# Antibody Fv variants against a FeoA-like domain

The target was a ferrous iron transporter FeoA-like domain-containing protein from Alphaproteobacteria.

Target sequence (residues cited without a prefix): MNMTTPVSTLREGFKGIVKNIDLEPIMKKRLIELGITPETKLTVVNKQKSGYMIIATENFKLAFDSYIAKHIIVQPIN

Starting Fv (heavy chain H:, light chain L:, each numbered sequentially): VH: QVQLVESGGGVVQPGRSLRLSCAASGFTFSDYHMHWVRQAPGKGLEWVAVIAYDGDYKSYIESVKGRFTISRDNSKNTLYLQMNSLRVEDTAVYYCALDNPDDGPSLHNWGQGTLVTVSS VL: DVVMTQSPLSLAVTLGQPASISCRSTQSLGNYLVLSFPNWFQQRPGQSPRRLIYKVSNLDSGVPDRFSGSESGTDFTLKISRVEAEDVGLYYCMQKVLGLFTFGQGTKVEIK

Backbone model:
């Protein structure tokens, strides 16, 4: 029912709703300031071999490494 | 105790080859990405290359692509840098460094370095 | 290309006085915002580099608490609250962007 997974596990083109951000307070604060909060909808635009991931929200695209991608917890949407 | 010990540096003429080694101990080598970083005399740090924990991903700075090859042998806990077609601007102390994924993208431990001098 | 810019490049400090080094992170690359978090390294004269700070503000093991890291917008700061003689050396920020590790130019700290 409320199945969640790190955003790093979603394939390109898949969407998710952010449920939790399991990062240090200073990193979490920066994501929140950018608009990545619980209930934010995001789409995985691209996953690079380096582990870099690009997501899109309603307002912008954000690129980050696999460490950050492993700690943004989403509920997949179909 | 984490230890990283570089070797294989020396003085060579331009166009020649050297192979650097980095012997690792005190941690599970096969769990960590490994890097080479260099520092020309009197200059700053310059990242050179990375190899993933399993060897399936490698990346280099542009100036060494096609000339340098990073590799690792997890059975021997050893990291390598094969340097071909050496140029004077490759003169530097070469450090190996440990990339600990629990710290985010970072270089947690460094060796003492090995000097490579390329001069005619 | 992404460049880490450190300021100042050279810093002469009286013993016991504070020092501050800044590192400016690239906010965007093409159509994207890039989120990364710099690290700080110290290189004492004649020694290999050692990590001081990771993930913006976390002190590495064995680093004195007179060192601190902070963030303000796109600027990251290393502070030394009271400079000691052993703090002489080079200081570098570093971050990973698009799979590449990039160091700042370095800041030389010396006692005047």
């Amino acid at each position: 029912m409320n199945m969640t997974t790190p955003v790093s596990t979603l394939r390109e083109g898949f969407k998710g709703i952010v449920k939790n951000i399991d990062l240090e307070p200073i990193m979490k604060k920066r994501l929140i300031e950018l608009g990545i909060t619980p209930e934010t909808k995001l789409t995985v635009v691209n996953k690079q071999k380096s582990g870099y991931m690009i997501i899109a929200t309603e307002n912008f695209k954000l690129a980050f490494d696999s460490y950050i991608a492993k700690h943004i917890i989403v509920q997949p949407i179909n | 105790q984490v230890q990283l010990v570089e070797s294989g540096g020396g003085v060579v003429q331009p166009g020649r080859s050297l192979r650097l080694s980095c012997a690792a101990s005190g941690f599970t080598f096969s769990d960590y990405h490994m890097h080479w970083v260099r520092q020309a005399p009197g200059k700053g740090l310059e990242w050179v290359a990375v190899i993933a924990y399993d060897g399936d991903y490698k990346s280099y700075i542009e100036s060494v692509k096609g000339r340098f090859t990073i590799s690792r042998d997890n059975s021997k806990n050893t990291l390598y840098l094969q340097m071909n077609s050496l140029r004077v601007e490759d003169t530097a102390v070469y450090y190996c460094a440990l990339d600990n994924p629990d710290d985010g993208p970072s270089l947690h431990n460094w060796g003492q370095g090995t000097l490579v001098t390329v001069s005619s | 290309d992404v460049v880490m810019t450190q300021s100042p490049l050279s810093l002469a400090v009286t013993l016991g006085q504070p020092a501050s080094i800044s590192c400016r992170s690239t906010q965007s690359l093409g159509n994207y915002l890039v989120l990364s978090f710099p690290n700080w390294f110290q290189q004492r004269p004649g020694q290999s580099p050692r990590r001081l700070i990771y993930k913006v503000s976390n002190l590495d093991s064995g680093v004195p608490d007179r060192f601190s890291g902070s963030e303000s917008g796109t600027d990251f700061t290393l502070k030394i609250s009271r400079v000691e003689a052993e703090d002489v050396g080079l200081y570098y920020c570093m971050q990973k962007v698009l799979g590449l590790f990039t160091f700042g130019q370095g800041t030389k700290v010396e006692i005047k």

All structures and binding outcomes here are computed predictions, with no affinity measurements behind them.

## H:G104→Q, L:L35→F and L:G99→L

With H:G104→Q, L:L35→F and L:G99→L, predicted binding was essentially unchanged, and the starting design remained the current lead. L:L35, in CDR-L1, had packed against L31 and I68. Phenylalanine also reached M27, R30, L34 and L62 while keeping the backbone hydrogen bond to A63. L:L99 met S50 where glycine had grazed Y52, H:Q104 lost a faint contact with Y67, and H:D56 gained a salt bridge to K49. The broader contact brought no net benefit.

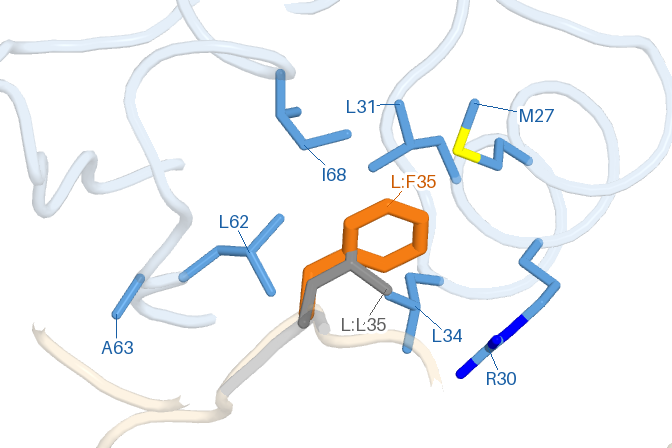
L:L35→F among M27, R30, L31, L34, L62 and I68, with the old side chain gray, the new one orange and target residues blue. These views use one predicted model apiece and draw its polar contacts as dashes; the text goes by what most predictions agree on, which may be fewer bonds.

## H:Y57→R and L:Y32→F

The variant carrying H:Y57→R and L:Y32→F scored level with the current lead and was set aside. In CDR-H2, arginine kept the tyrosine's contact with K49 but not with S50. L:F32 lay against I54, K61 and A63 just as tyrosine had, suggesting that the ring mattered more than its hydroxyl.

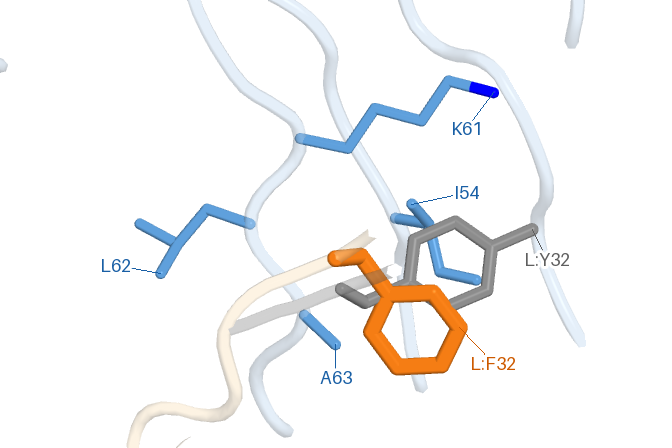
L:Y32→F beside I54, K61, L62 and A63.

## L:V34→A and L:F37→W

Together, L:V34→A and L:F37→W were predicted to bind worse and were dropped. L:V34 had only brushed Y52 and A63, whereas L:F37 had rested against the helical residues M27, R30 and I68. The variant could not be placed reliably on the target. Tryptophan may have been too bulky, but the alanine could also have been responsible.

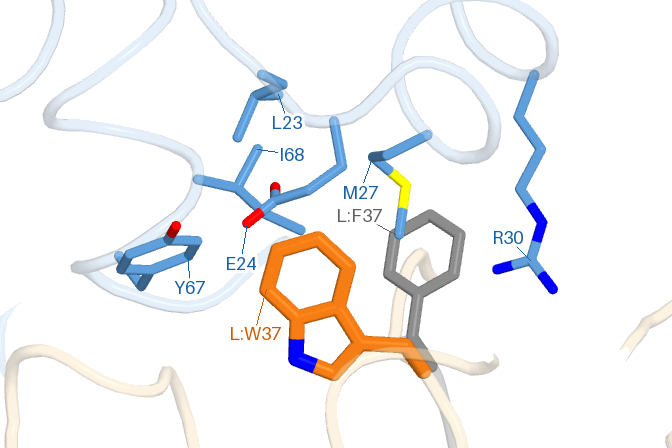
L:F37→W near E24, M27, R30, Y67 and I68.

## L:L35→Q, L:K96→R and L:L98→T

Combining L:L35→Q, L:K96→R and L:L98→T gave a variant that scored far below the current lead and was discarded. In CDR-L3, L:L98 had packed on Y52 and L:K96 had skimmed S50. No dependable binding mode emerged. Putting a polar amide against hydrophobic L31 and I68 was a plausible cost, though it was never tested alone.

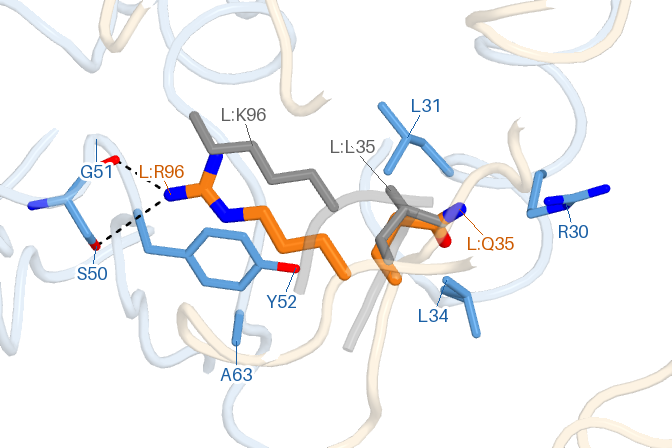
L:L35→Q and L:K96→R with R30, L31, L34, S50, Y52 and A63.

## L:F37→G

The single replacement L:F37→G was predicted to destabilize the complex severely and was not kept. It removed the ring that had covered M27, R30 and I68, and the Fv's position became uncertain. That ring probably served as an anchor, although glycine may also have loosened the loop.

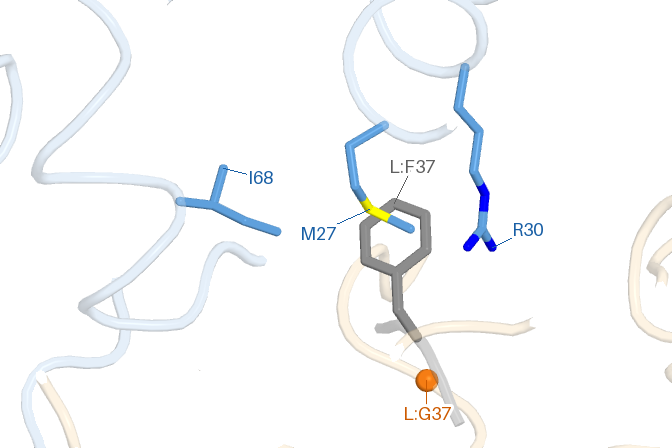
L:F37→G opposite M27, R30 and I68.

## H:G104→R, L:L33→G and L:F37→L

Predicted binding was reduced by H:G104→R, L:L33→G and L:F37→L, so the current lead stood. L:L33 had touched F60, and its backbone had hydrogen-bonded to K61 and A63 on a target strand. Glycine might have weakened that pairing through added flexibility, and leucine offered less surface than L:F37. Without a trustworthy model of the complex, neither effect could be separated from that of arginine near Y67.

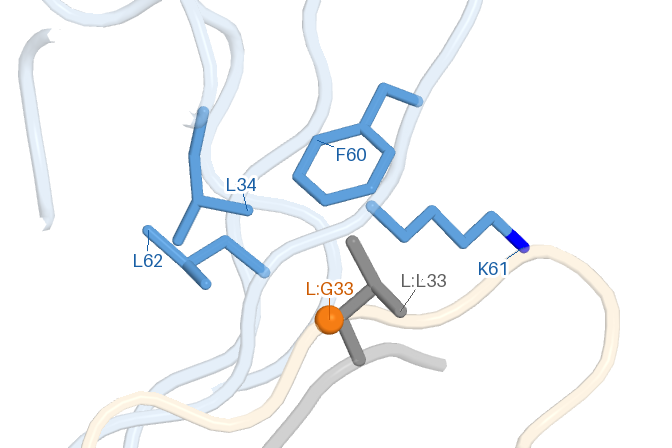
L:L33→G near L34, F60, K61 and L62.

## H:P105→D

H:P105→D came out far ahead in the prediction and became the current lead. The CDR-H3 proline had packed against D65, but the aspartate made no persistent target contact. Instead, L:K96 now lay against D65. Removing proline may have let the loops settle with a lysine beside this acidic residue, although the contacts did not fully explain so large a gain.

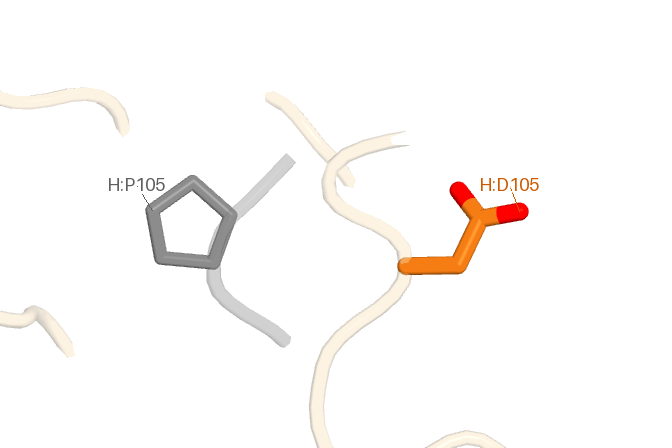
H:P105→D, with the old binder laid onto the new pose and no target residue close enough to draw.

## H:Y57→W and L:N58→Q

Adding H:Y57→W and L:N58→Q improved predicted binding, and this variant took over as the current lead. Tryptophan offered a broader ring to the same loop residues, K49 and S50. In CDR-L2, glutamine just reached E24, where asparagine had made no lasting contact. L:L98 also gained a backbone hydrogen bond to Y52. Neither replacement could be credited alone.

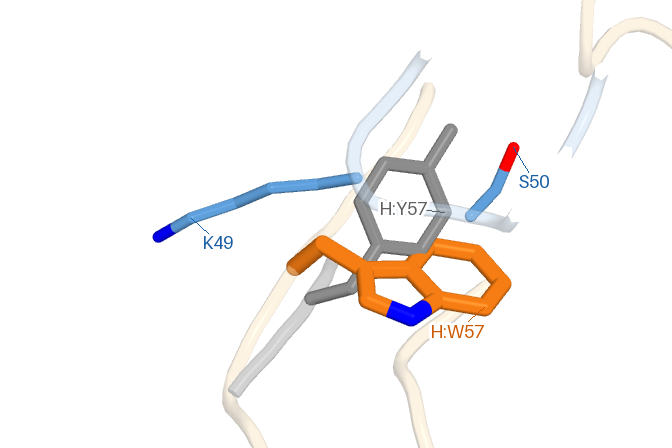
H:Y57→W against K49 and S50.

## L:L33→I

L:L33→I left predicted binding about the same and was not adopted. In the current lead, leucine contributed only its backbone bonds to K61 and A63. Isoleucine preserved these and added packing on L34, F60 and L62, but the extra hydrophobic contact made no clear difference.

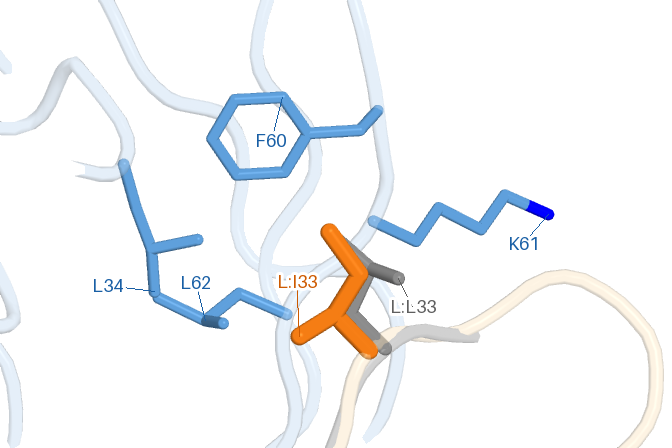
L:L33→I beside L34, F60, K61 and L62.

## L:V34→L and L:S57→A

The pair L:V34→L and L:S57→A scored below the current lead and was rejected. Leucine grazed Y52 and A63, losing only a marginal contact with L62, while alanine skimmed I26 as serine had. These small differences did not account for the loss.

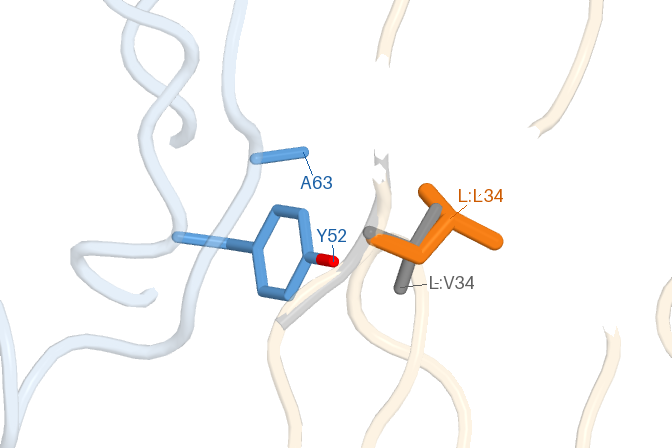
L:V34→L near Y52 and A63.

## L:F37→E

L:F37→E was predicted to bind far worse and was abandoned. Glutamate kept contact with M27 but lost R30 and I68, and it brought a negative charge close to D65. Nearby contacts shifted, with L:S36 and L:F76 engaging R30 and L:K55 leaving M27. Lost aromatic packing and charge repulsion probably both contributed.

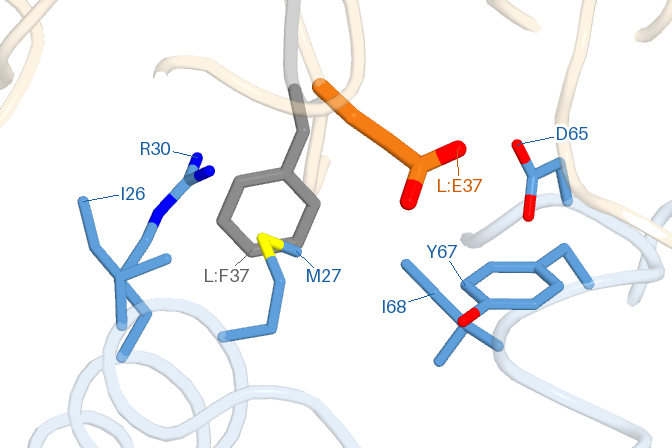
L:F37→E near M27, R30, D65, Y67 and I68.

## H:D102→Q, L:L33→M and L:L35→F

The variant with H:D102→Q, L:L33→M and L:L35→F came out behind in the prediction, leaving the current lead in place. Methionine added packing on L34, phenylalanine added M27 and L34, and both kept their backbone bonds. H:D105 also met D65. Aspartate at H:102 had barely reached Y67, and glutamine brushed both Y67 and K70. Losing a negative charge near K70 may have hurt, but the contacts revealed no clear cause.

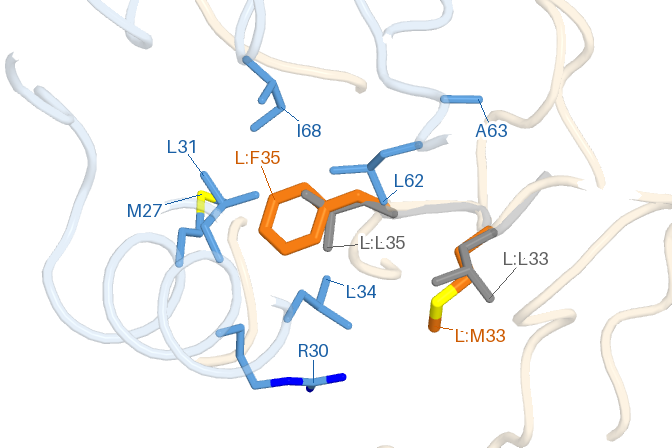
L:L35→F and L:L33→M among M27, R30, L31, L34, L62 and I68.

## H:D56→S, L:L33→I and L:L98→E

Predicted binding held steady with H:D56→S, L:L33→I and L:L98→E, and the variant was not retained. Serine gave up the salt bridge to K49, while isoleucine again packed on L34, F60 and L62. L:E98 kept leucine's contacts with Y52 and added a backbone hydrogen bond to Q48. Either the salt bridge mattered little or the other changes offset its loss.

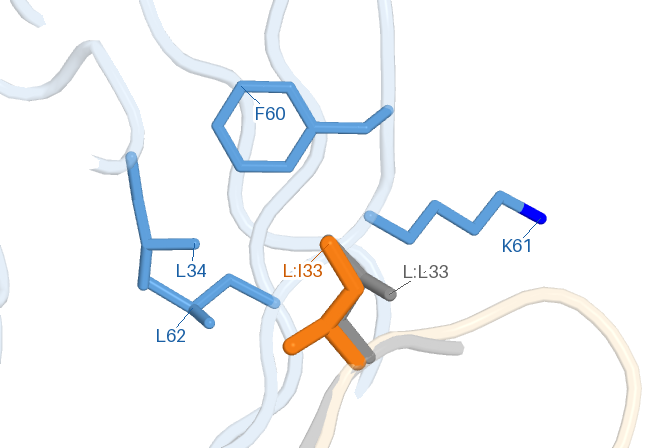
L:L33→I next to L34, F60, K61 and L62.

## L:L33→I, L:L35→F and L:F37→Y

L:L33→I, L:L35→F and L:F37→Y were jointly predicted to stabilize the complex, and all were carried into the current lead. L:I33 and L:F35 made their wider hydrophobic contacts with the backbone pairing intact. Tyrosine kept M27 and I68, left R30, packed on D65 and Y67, and hydrogen-bonded to D65. R30 gained contacts with L:S36 and the framework residue L:F76.

Tyrosine plausibly suited this position because it preserved the ring while offering D65 a hydrogen-bond donor, where glutamate had presented a like charge. It was not tested alone, however, so the gain belonged to the combination.

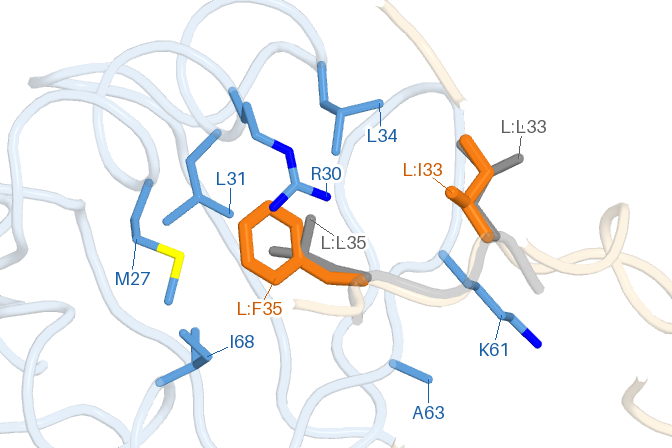
L:L35→F and L:L33→I with M27, R30, L31, L34, K61, A63 and I68.

## L:I33→L and L:V56→I

The reversion L:I33→L, paired with L:V56→I, scored on a par with the current lead and was passed over. Leucine lost the packing on L34, F60 and L62 but retained the backbone bonds. L:I56 reached R30 as well as valine's partner, I26. The result again suggested that either leucine or isoleucine served at L:33.

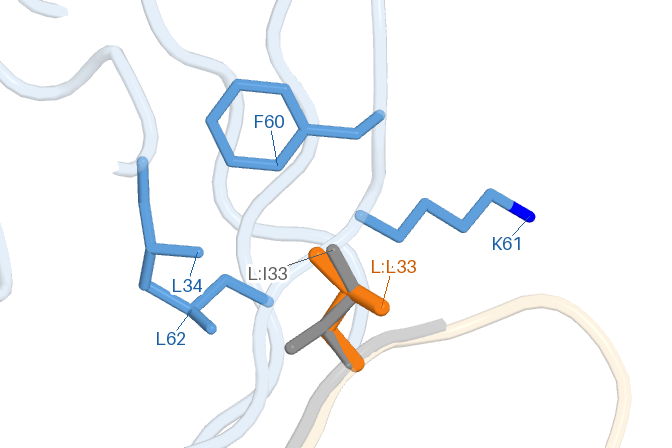
L:I33→L beside L34, F60, K61 and L62.

## L:S36→D

L:S36→D made no appreciable difference to predicted binding, and serine stayed. Both residues hydrogen-bonded to R30 through the backbone. The added carboxylate formed no salt bridge, which may explain the indifference.

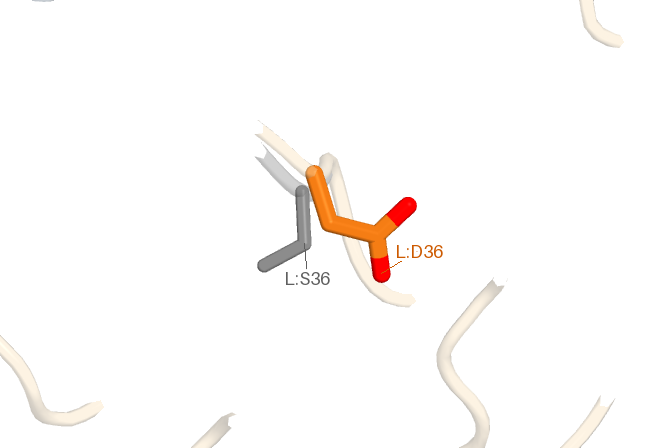
L:S36→D, with no target residue close enough to draw.

## H:W57→F

H:W57→F was predicted to bind about as well as the current lead, which was retained. The smaller ring still packed on K49 and S50. H:D56 gained a backbone hydrogen bond to K49, while L:L98 lost one to Q48. Tryptophan's full size therefore seemed unnecessary.

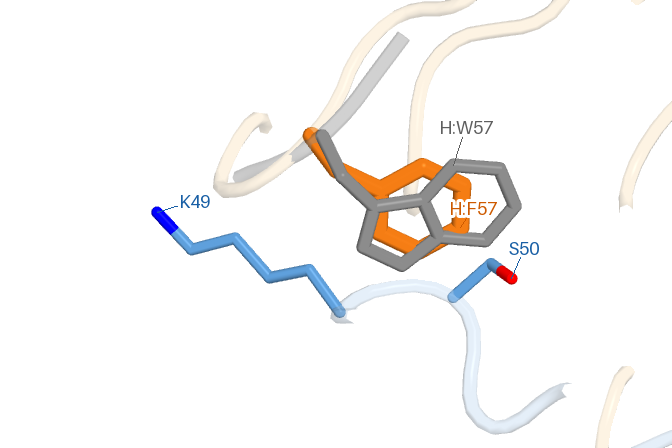
H:W57→F against K49 and S50.

## L:S57→P

With L:S57→P, predicted binding was reduced, and the replacement was dropped. Proline, like serine, scarcely touched I26. However, L:Y37 shifted its packing and hydrogen bond from D65 to E24, and L:K55 lost contact with M27. Since the earlier alanine variant also fell behind, serine may have helped to shape CDR-L2, with changes here disturbing its neighbors.

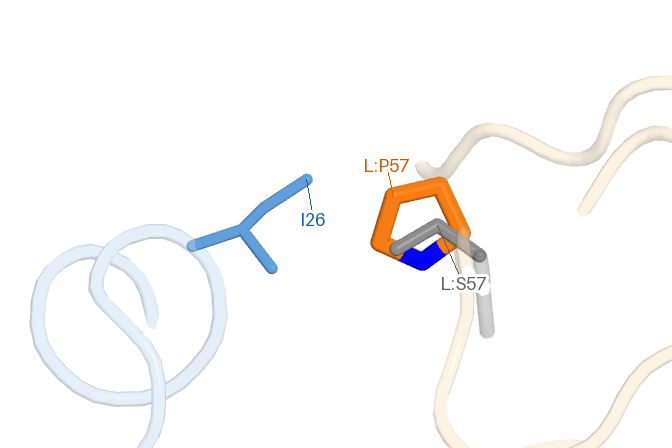
L:S57→P near I26.

## The resulting design

The best design carried H:Y57→W, H:P105→D, L:L33→I, L:L35→F, L:F37→Y and L:N58→Q. It scored far above the starting Fv, and its interface was predicted with confidence.

Final sequence: VH: QVQLVESGGGVVQPGRSLRLSCAASGFTFSDYHMHWVRQAPGKGLEWVAVIAYDGDWKSYIESVKGRFTISRDNSKNTLYLQMNSLRVEDTAVYYCALDNPDDGDSLHNWGQGTLVTVSS VL: DVVMTQSPLSLAVTLGQPASISCRSTQSLGNYIVFSYPNWFQQRPGQSPRRLIYKVSQLDSGVPDRFSGSESGTDFTLKISRVEAEDVGLYYCMQKVLGLFTFGQGTKVEIK

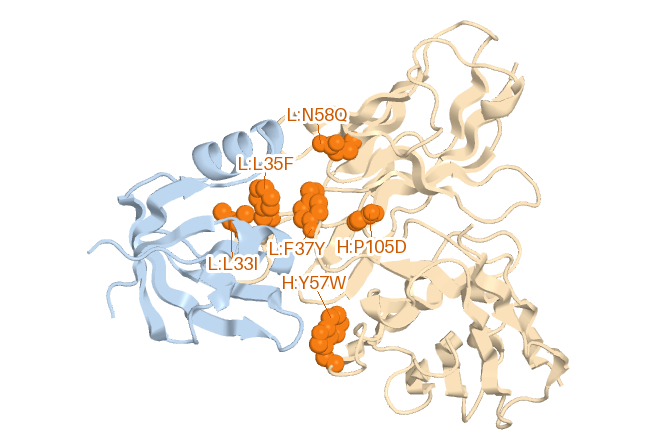
The final complex, with the target pale blue, the binder pale orange and side chains that differ from the start as orange spheres.

## What the predictions favored for this target

CDR-L1 carried the core of the modelled interface. The backbones of L:33 and L:35 paired with the target strand at K61 and A63, beside an aromatic ring at L:32. The predictions favored leucine or isoleucine at L:33, and leucine or phenylalanine at L:35 for the hydrophobic patch around L31, L62 and I68. At L:37 they favored phenylalanine or tyrosine against M27 and I68, with tyrosine also able to bond to D65.

Around this core, the final model paired opposite charges: L:K55 with E24, L:K96 with D65, H:D56 with K49 and H:D102 with K70. H:57 accepted several aromatic rings against K49 and S50, and L:L98 lay on Y52. Aspartate was strongly preferred to proline at H:105, apparently through an indirect effect.

The predictions argued most clearly against glycine or glutamate at L:37 and proline at L:57. Glutamine at L:35, glycine at L:33 and changes to L:V34 were also suspect, though they appeared only in combinations. Additional contacts alone did not reliably improve predicted binding.